# Nanobody Substitutions Against a YbgC/FadM Family Thioesterase

The target is a YbgC/FadM family acyl-CoA thioesterase from Pseudomonadota.

Target sequence, numbered from its first residue: MPIRVYYEDTDLSGVVYHANYLRFMERARTEFFRLAGVTKMADLESEEPTAWAIREVRASYLKPARVDDTLTVKTTLVAISGARIEAVQKIYAGDNLLMEGWIQACIITLKGQPRRLPQSLRDLLTPFLVETDT

Starting nanobody, numbered sequentially in the same way: QVQLVESGGGSVQAGGSLRLSCAASGSSVSILSMGWYRQAPGKQRELVAAITRDGREFYADFVKGRFTISRDNAKNTVYLQMNSLKPEDTAVYYCKASQEDSSDDGEVRVYWGQGTQVTVSS

Every structure and every outcome below is a computer model's opinion of the interface, not a laboratory measurement.

## Round 1: Ser33 to Asp

Q: The starting design is the reference. What happens when Ser33, in the binder's CDR1, becomes Asp?

A: The substitution is predicted to be severely damaging, so the reference stays as it is. Ser33 packs against the target's Thr126. With Asp33 the model no longer settles on a trustworthy placement, so no new contacts can be read. A likely reason is that a small, neutral side chain gives way to a negative charge with no evident partner.

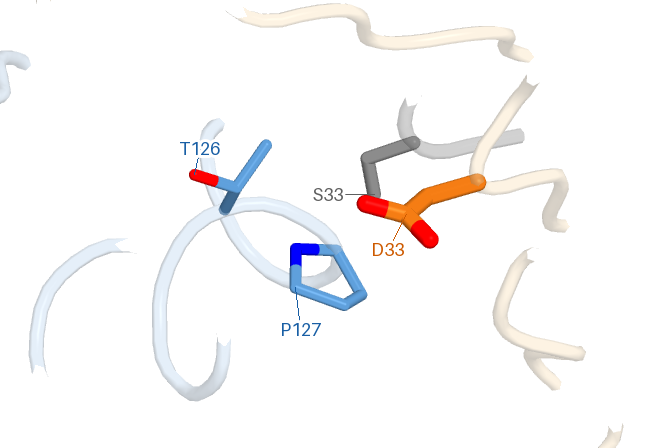
Ser33 to Asp beside the target's Thr126 and Pro127, with the old side chain gray, the new one orange and the target's residues blue. Only one of the repeated predictions is pictured each time, with dashes for its possible hydrogen bonds; the text counts only contacts that most of the models share.

## Round 2: Arg56 to Trp

Q: Arg56 lies in CDR2. How does the same reference fare with Trp there?

A: Predicted binding is strongly diminished, and the reference is kept. Arg56 packs on the target's Leu124. The Trp56 variant yields no dependable pose, so its contacts remain unknown. Trp is hydrophobic, as Leu124 is, so polarity alone does not account for the loss; the bulk of its rigid ring system may be the problem.

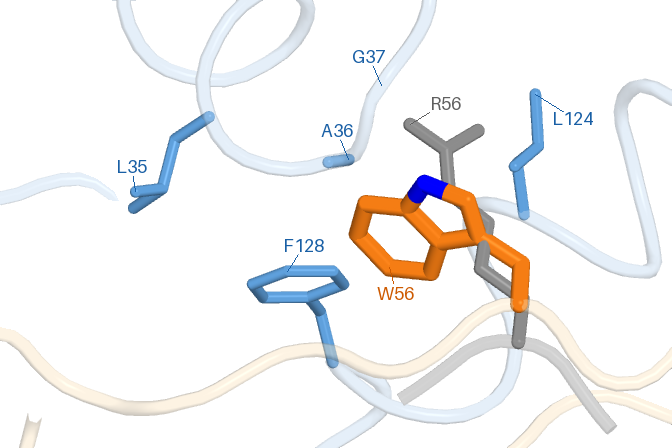
Arg56 to Trp, drawn with the target's Leu35, Ala36, Gly37, Leu124 and Phe128.

## Round 3: Ser33 to Phe, Thr52 to Asn, Arg56 to Ser

Q: What if three positions change together, Ser33 to Phe in CDR1 and Thr52 to Asn plus Arg56 to Ser in CDR2?

A: The modelled interaction gets much weaker, and none of the three is carried forward. In the reference, Ser33 packs on the target's Thr126, Thr52 on Pro127 and Arg56 on Leu124. The model cannot place the triple variant with confidence. Phe33 is far larger than Ser, which may contribute, but the round cannot divide the blame.

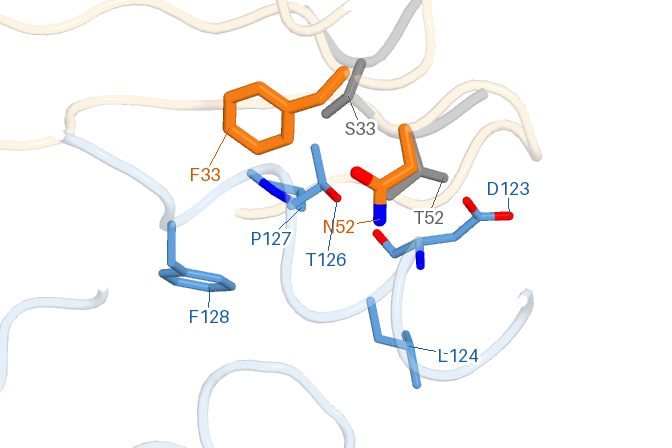
Ser33 to Phe and Thr52 to Asn, laid onto the earlier design's pose, with the target's Asp123, Leu124, Thr126, Pro127 and Phe128.

## Round 4: Glu107 to Trp

Q: Glu107 sits in CDR3. Does replacing it with Trp change the outlook?

A: Hardly: the substitution is predicted to be tolerated, with about the same result, and the reference remains unchanged. Glu107 lies near the target's Asp133, a pairing of like charges. Trp107 removes that charge and packs on the target's Ala79, Ile80 and Ser81. On paper this looks like a gain, and the contacts do not explain why it brings none.

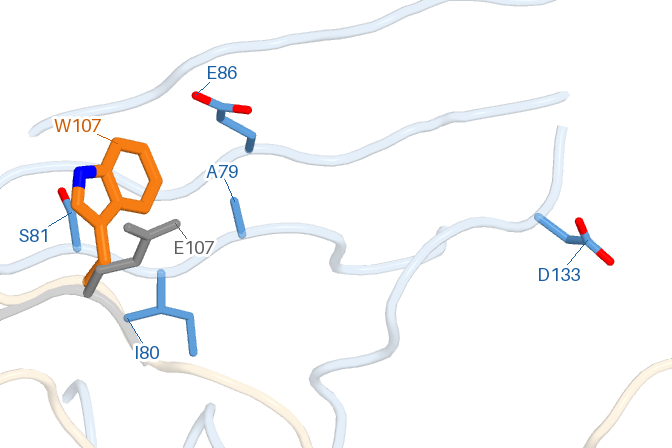
Glu107 to Trp near the target's Ala79, Ile80, Ser81, Glu86 and Asp133.

## Round 5: Ser98 to Ala

Q: Ser98, also in CDR3, loses its hydroxyl group on becoming Ala. What does the model make of that?

A: It is predicted to be highly advantageous, and Ala98 is carried forward in a new reference. Ser98 makes only glancing contact with the target's Thr126, whereas Ala98 packs against it. Nearby, the binder's Leu32 now packs on Thr126 too, while Ser33 trades its packing there for a hydrogen bond to Thr126 and packing on Pro127. A small apolar side chain probably suits this close contact better than one with a polar group to satisfy.

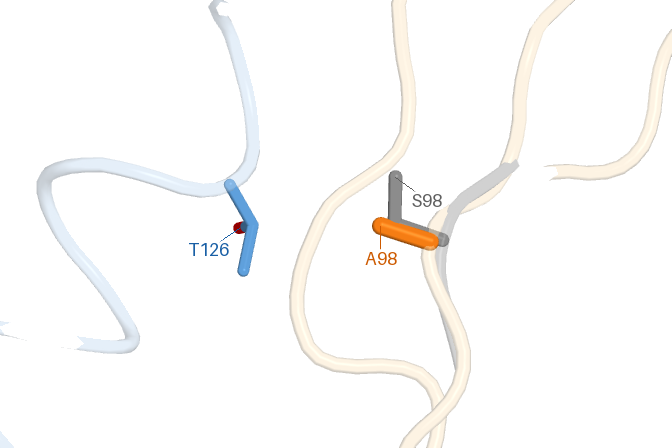
Ser98 to Ala beside the target's Thr126.

## Round 6: Arg53 to Tyr, Glu100 to Trp, Asp105 to Ser

Q: The reference now contains Ala98. What follows from changing Arg53 in CDR2 to Tyr, and Glu100 and Asp105 in CDR3 to Trp and Ser?

A: Together they are predicted to be severely damaging, and the reference stands. Before the change, Arg53 forms a salt bridge with the target's Asp123, Glu100 forms one with Arg122, and Asp105 shares a backbone-to-backbone hydrogen bond with Gly82. Afterwards no pose is reliable enough to interpret. Tyr53 has no positive charge to offer Asp123, a plausible contributor, though the three effects cannot be separated.

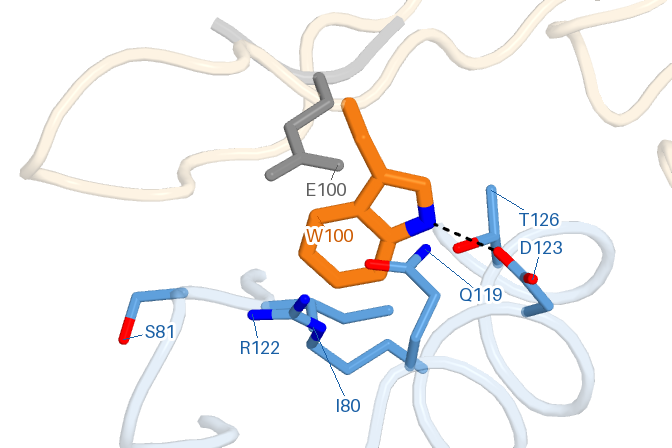
Glu100 to Trp, with the target's Ile80, Ser81, Gln119, Arg122, Asp123 and Thr126.

## Round 7: Ser33 to Val, Arg53 to Glu, Glu107 to Gln

Q: How does the reference respond to Val33 in CDR1, Glu53 in CDR2 and Gln107 in CDR3?

A: Predicted binding falls sharply, so all three are left behind. Ser33 hydrogen-bonds to the target's Thr126 and packs on Pro127, Arg53 holds its salt bridge with Asp123, and Glu107 only grazes Ile80 and Ser81. The variant has no confidently modelled interface. Glu53 would set a negative charge where a positive one had faced Asp123, which may hurt, but its share is untested.

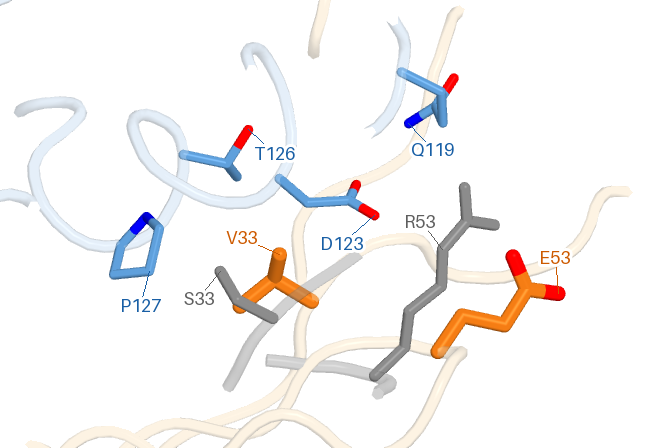
Ser33 to Val and Arg53 to Glu, with the target's Gln119, Asp123, Thr126 and Pro127.

## Round 8: Arg109 to Asn

Q: Arg109 is a CDR3 residue. What does a change to Asn do?

A: The modelled interaction gets weaker, a plain loss rather than a collapse, and Arg109 is retained. Neither side chain keeps a lasting contact with the target, so the direct contacts offer no explanation. The differences lie elsewhere: Leu32 no longer packs on Thr126, and Ser33 goes back to packing on Thr126, giving up its hydrogen bond there and its contact with Pro127. The binder's Asp54 also comes near the target's Asp123, and this meeting of like charges may add to the loss.

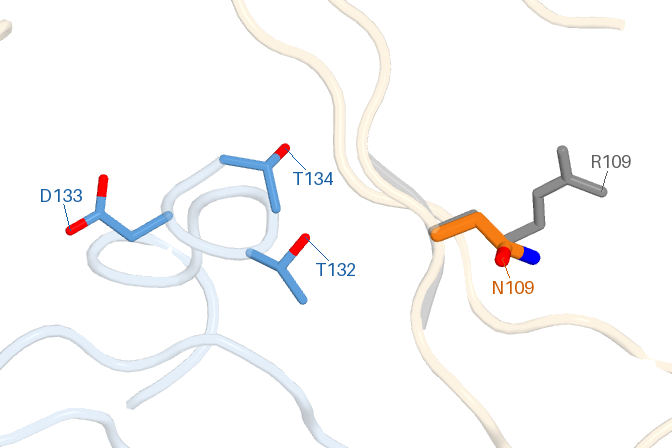
Arg109 to Asn near the target's Thr132, Asp133 and Thr134.

## Round 9: Leu32 to Phe, Phe58 to Ser, Glu100 to Leu

Q: One substitution falls in each CDR: Leu32 to Phe, Phe58 to Ser and Glu100 to Leu. What is the combined result?

A: A large drop in predicted binding, with the reference unchanged. In that reference Leu32 packs on the target's Thr126, Phe58 on Leu35 and Phe128, and Glu100 pairs with Arg122. No convincing pose emerges for the variant. Ser58 is too small and polar to replace an aromatic ring, a likely part of the trouble, but the combination hides how much.

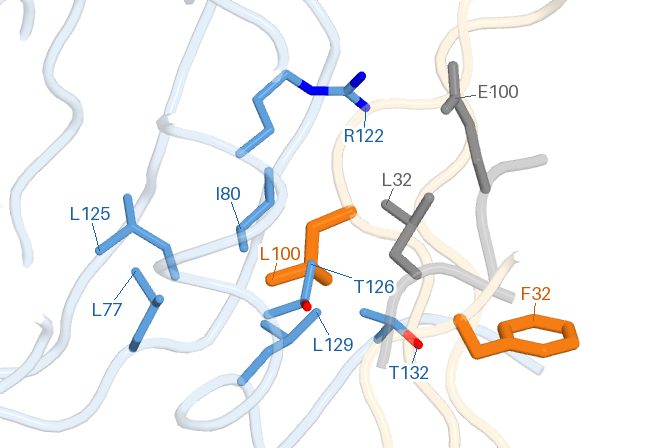
Glu100 to Leu and Leu32 to Phe, laid onto the earlier design's pose, with the target's Leu77, Ile80, Arg122, Leu125, Thr126, Leu129 and Thr132.

## Round 10: Leu32 to Gln, Ala50 to Met, Val110 to Gln

Q: Can the reference absorb Gln32 in CDR1, Met50 in CDR2 and Gln110 in CDR3?

A: Not according to the model, which expects a heavy loss; the reference is kept. Leu32 packs on the target's Thr126, Ala50 on Pro127 and Val110 on Leu129. With all three replaced, the interface can no longer be modelled reliably. Two hydrophobic side chains become polar and a small one becomes long, any of which could matter, and nothing here isolates one.

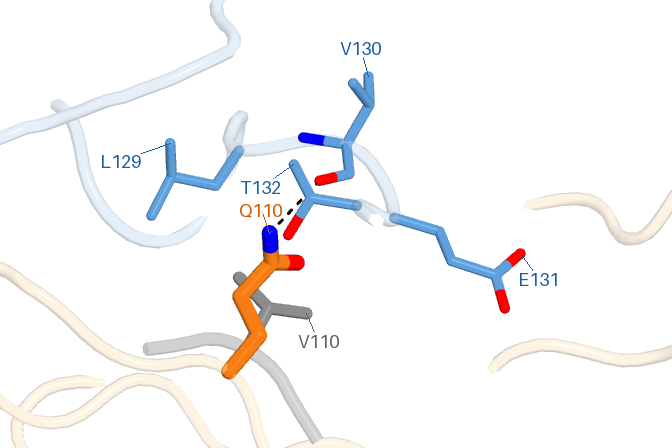
Val110 to Gln, with the target's Leu129, Val130, Glu131 and Thr132.

## Round 11: Ser33 to Ala, Phe58 to Leu, Lys96 to Gly

Q: What becomes of the reference with Ala33 in CDR1, Leu58 in CDR2 and Gly96 in CDR3?

A: The trio is predicted to be severely damaging and is not adopted. This time the contacts can be followed. Ala33 retains only a light touch on the target's Thr126 and Pro127. Leu58 packs on Pro127 and Phe128 but misses Leu35. Lys96 had hydrogen-bonded to the backbone of Thr126, Pro127 and Leu129, and Gly96 replaces none of this. Tyr37, Thr52 and Ala98 also lose packing contacts. Gly has no side chain to make those bonds, probably one cause among several.

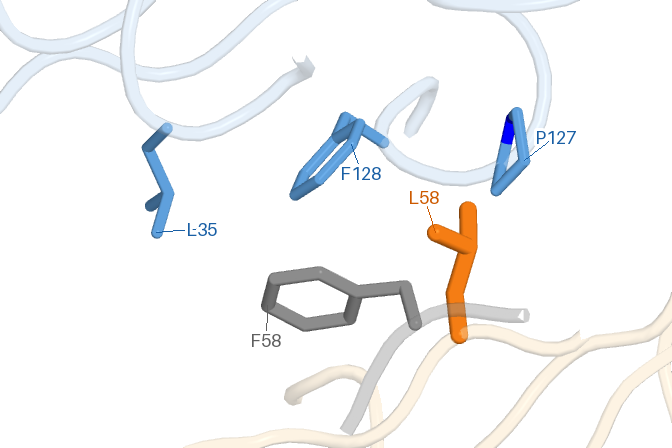
Phe58 to Leu against the target's Leu35, Pro127 and Phe128.

## Round 12: Thr52 to Leu, Asp105 to Ser, Arg109 to Leu

Q: Thr52 in CDR2 becomes Leu, while Asp105 and Arg109 in CDR3 become Ser and Leu. Better or worse?

A: Much worse, by the model's estimate, and the reference holds. Yet the substituted positions look sound: Leu52 keeps the target's Pro127 and adds Leu124, Ser105 preserves the backbone pairing with Gly82, and residue 109 lacks a steady contact either way. Asp104 even gains a backbone hydrogen bond to Arg116. The visible losses are in CDR1, where Leu32 leaves Thr126 and Ser33 gives up its hydrogen bond and Pro127. They may contribute, but the contacts do not fully explain so large a fall.

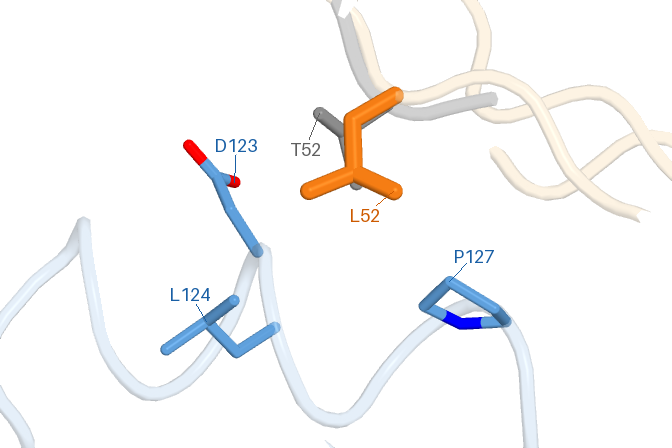
Thr52 to Leu beside the target's Asp123, Leu124 and Pro127.

## Round 13: Thr52 to Ile, Phe58 to Tyr, Val110 to Thr

Q: What is expected from Ile52 and Tyr58 in CDR2 together with Thr110 in CDR3?

A: Predicted binding is greatly diminished, and the reference remains. Ile52 packs on the target's Asp123, Leu124 and Pro127, more than Thr52 reached. Thr110 still packs on Leu129 and adds a hydrogen bond to Glu131. Tyr58, however, keeps Phe128 and loses Leu35, and CDR1 again forfeits Leu32's packing and Ser33's hydrogen bond. Tyr's added hydroxyl may sit poorly in a hydrophobic contact, though the three changes are entangled.

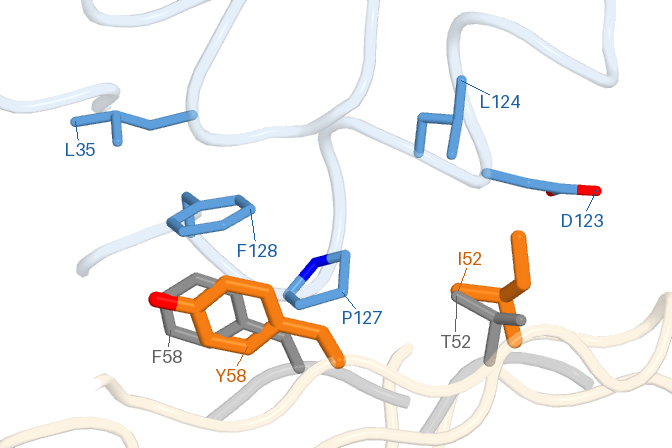
Phe58 to Tyr and Thr52 to Ile, with the target's Leu35, Asp123, Leu124, Pro127 and Phe128.

## Round 14: Phe58 to Glu

Q: Phe58 in CDR2 now changes alone, to Glu. What does the model predict?

A: A severely damaging effect, so Phe58 stays. The reference's Phe58 packs on the target's Leu35 and Phe128; Glu58 has no lasting contact with the target. The inference is simple: a charged side chain is a poor substitute for an aromatic one against two hydrophobic residues.

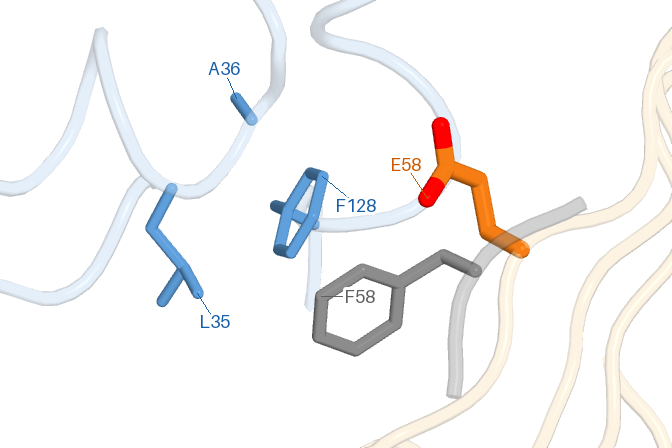
Phe58 to Glu near the target's Leu35, Ala36 and Phe128.

## Round 15: Gly106 to Ser

Q: Gly106, in CDR3, gains a small polar side chain on becoming Ser. Does that matter?

A: Very little: it is predicted to be tolerated, with no meaningful change, and Gly106 is retained. The residue's backbone hydrogen bond to the target's Arg122 survives, and Ser106 adds a hydrogen bond to Arg116. Meanwhile Thr52 loses its packing on Pro127. The gain and the loss may roughly cancel.

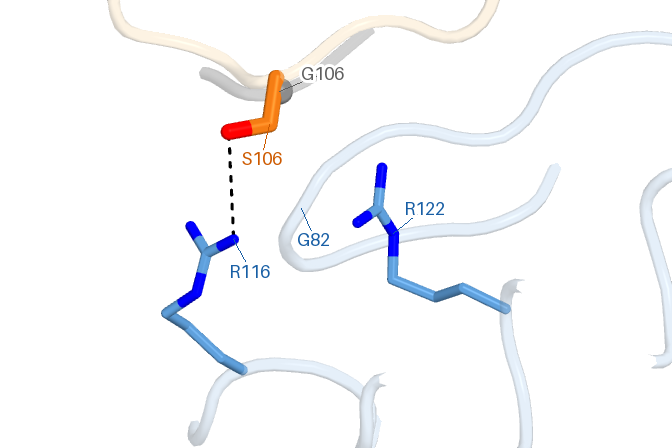
Gly106 to Ser, with the target's Gly82, Arg116 and Arg122.

## Round 16: Ser28 to Thr, Glu107 to Tyr, Arg109 to Tyr

Q: What if Ser28 in CDR1 becomes Thr while Glu107 and Arg109 in CDR3 both become Tyr?

A: The set is predicted to boost binding, a plain gain, and all three join Ala98 in the new reference. Their own contacts say little: residues 28 and 109 have no steady contact before or after, and Tyr107 only brushes the target's Ala79, Ile80 and Ser81. Elsewhere, the binder's Asp105 gains a salt bridge with Arg116. That attraction of opposite charges may help, but no single substitution can claim the credit.

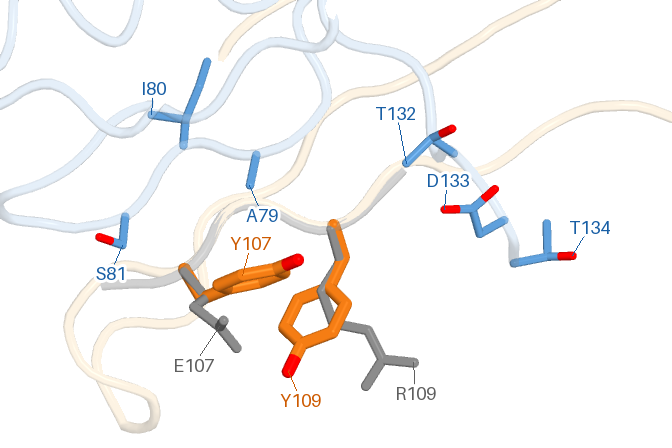
Glu107 to Tyr and Arg109 to Tyr, with the target's Ala79, Ile80, Ser81, Thr132, Asp133 and Thr134.

## Round 17: Glu100 to Gln

Q: Glu100 in CDR3 becomes Gln, similar in size but uncharged. How does the updated reference respond?

A: It is predicted to perform about the same, so the substitution is tolerated but not adopted. Glu100 hydrogen-bonds to the target's Gln119 and forms a salt bridge with Arg122; Gln100 hydrogen-bonds to both. Asp105 loses its salt bridge with Arg116, while Asp104 gains a backbone hydrogen bond to that residue. Gln's polar side chain probably makes up for much of the missing charge.

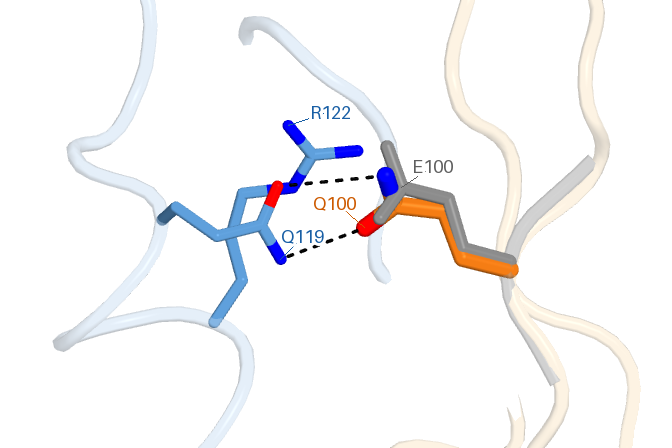
Glu100 to Gln beside the target's Gln119 and Arg122.

## The resulting design

The best design overall is the reference from Round 16, carrying Ser28 to Thr, Ser98 to Ala, Glu107 to Tyr and Arg109 to Tyr. Its predicted binding is far stronger than the starting design's.

Final nanobody sequence: QVQLVESGGGSVQAGGSLRLSCAASGSTVSILSMGWYRQAPGKQRELVAAITRDGREFYADFVKGRFTISRDNAKNTVYLQMNSLKPEDTAVYYCKAAQEDSSDDGYVYVYWGQGTQVTVSS

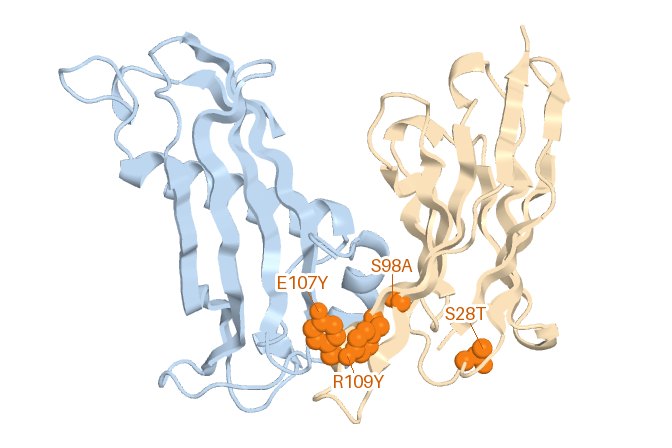
The whole final complex, with the target pale blue, the binder pale orange and the side chains that differ from the start shown as orange spheres.

## What this target wants from a binder

The predictions favor a compact, mostly apolar contact with the target's Thr126, Pro127 and Phe128, framed by polar and charged partners. Position 98 is the clearest case: Ala alone brings a large predicted gain over Ser. Position 58 favors Phe against Leu35 and Phe128. Glu alone is severely damaging there, and Ser, Leu and Tyr appear only in combinations that fail. Position 33 favors a small, uncharged Ser; Asp alone is heavily penalized, while Ala, Val and Phe are unproven because they were tried only in failing groups.

At position 56, Arg is preferred to Trp. Keeping Arg53 opposite Asp123 and Lys96 along the backbone of Thr126, Pro127 and Leu129 is sensible, though their replacements were never tested alone. The same caution covers the apolar residues Leu32, Ala50 and Val110. Position 100 needs a polar side chain able to reach Gln119 and Arg122, and Glu and Gln serve about equally well.

The edge of CDR3 is more permissive. Position 107 accepts Trp, and position 106 accepts Ser. Position 109 disfavors Asn, while Tyr there belongs to a successful set whose credit is shared. Above all, the predictions advise against placing charge in the apolar contacts, and against judging a substitution by its added contacts alone: Leu52 and Ile52 both gain packing in variants that are expected to bind far worse.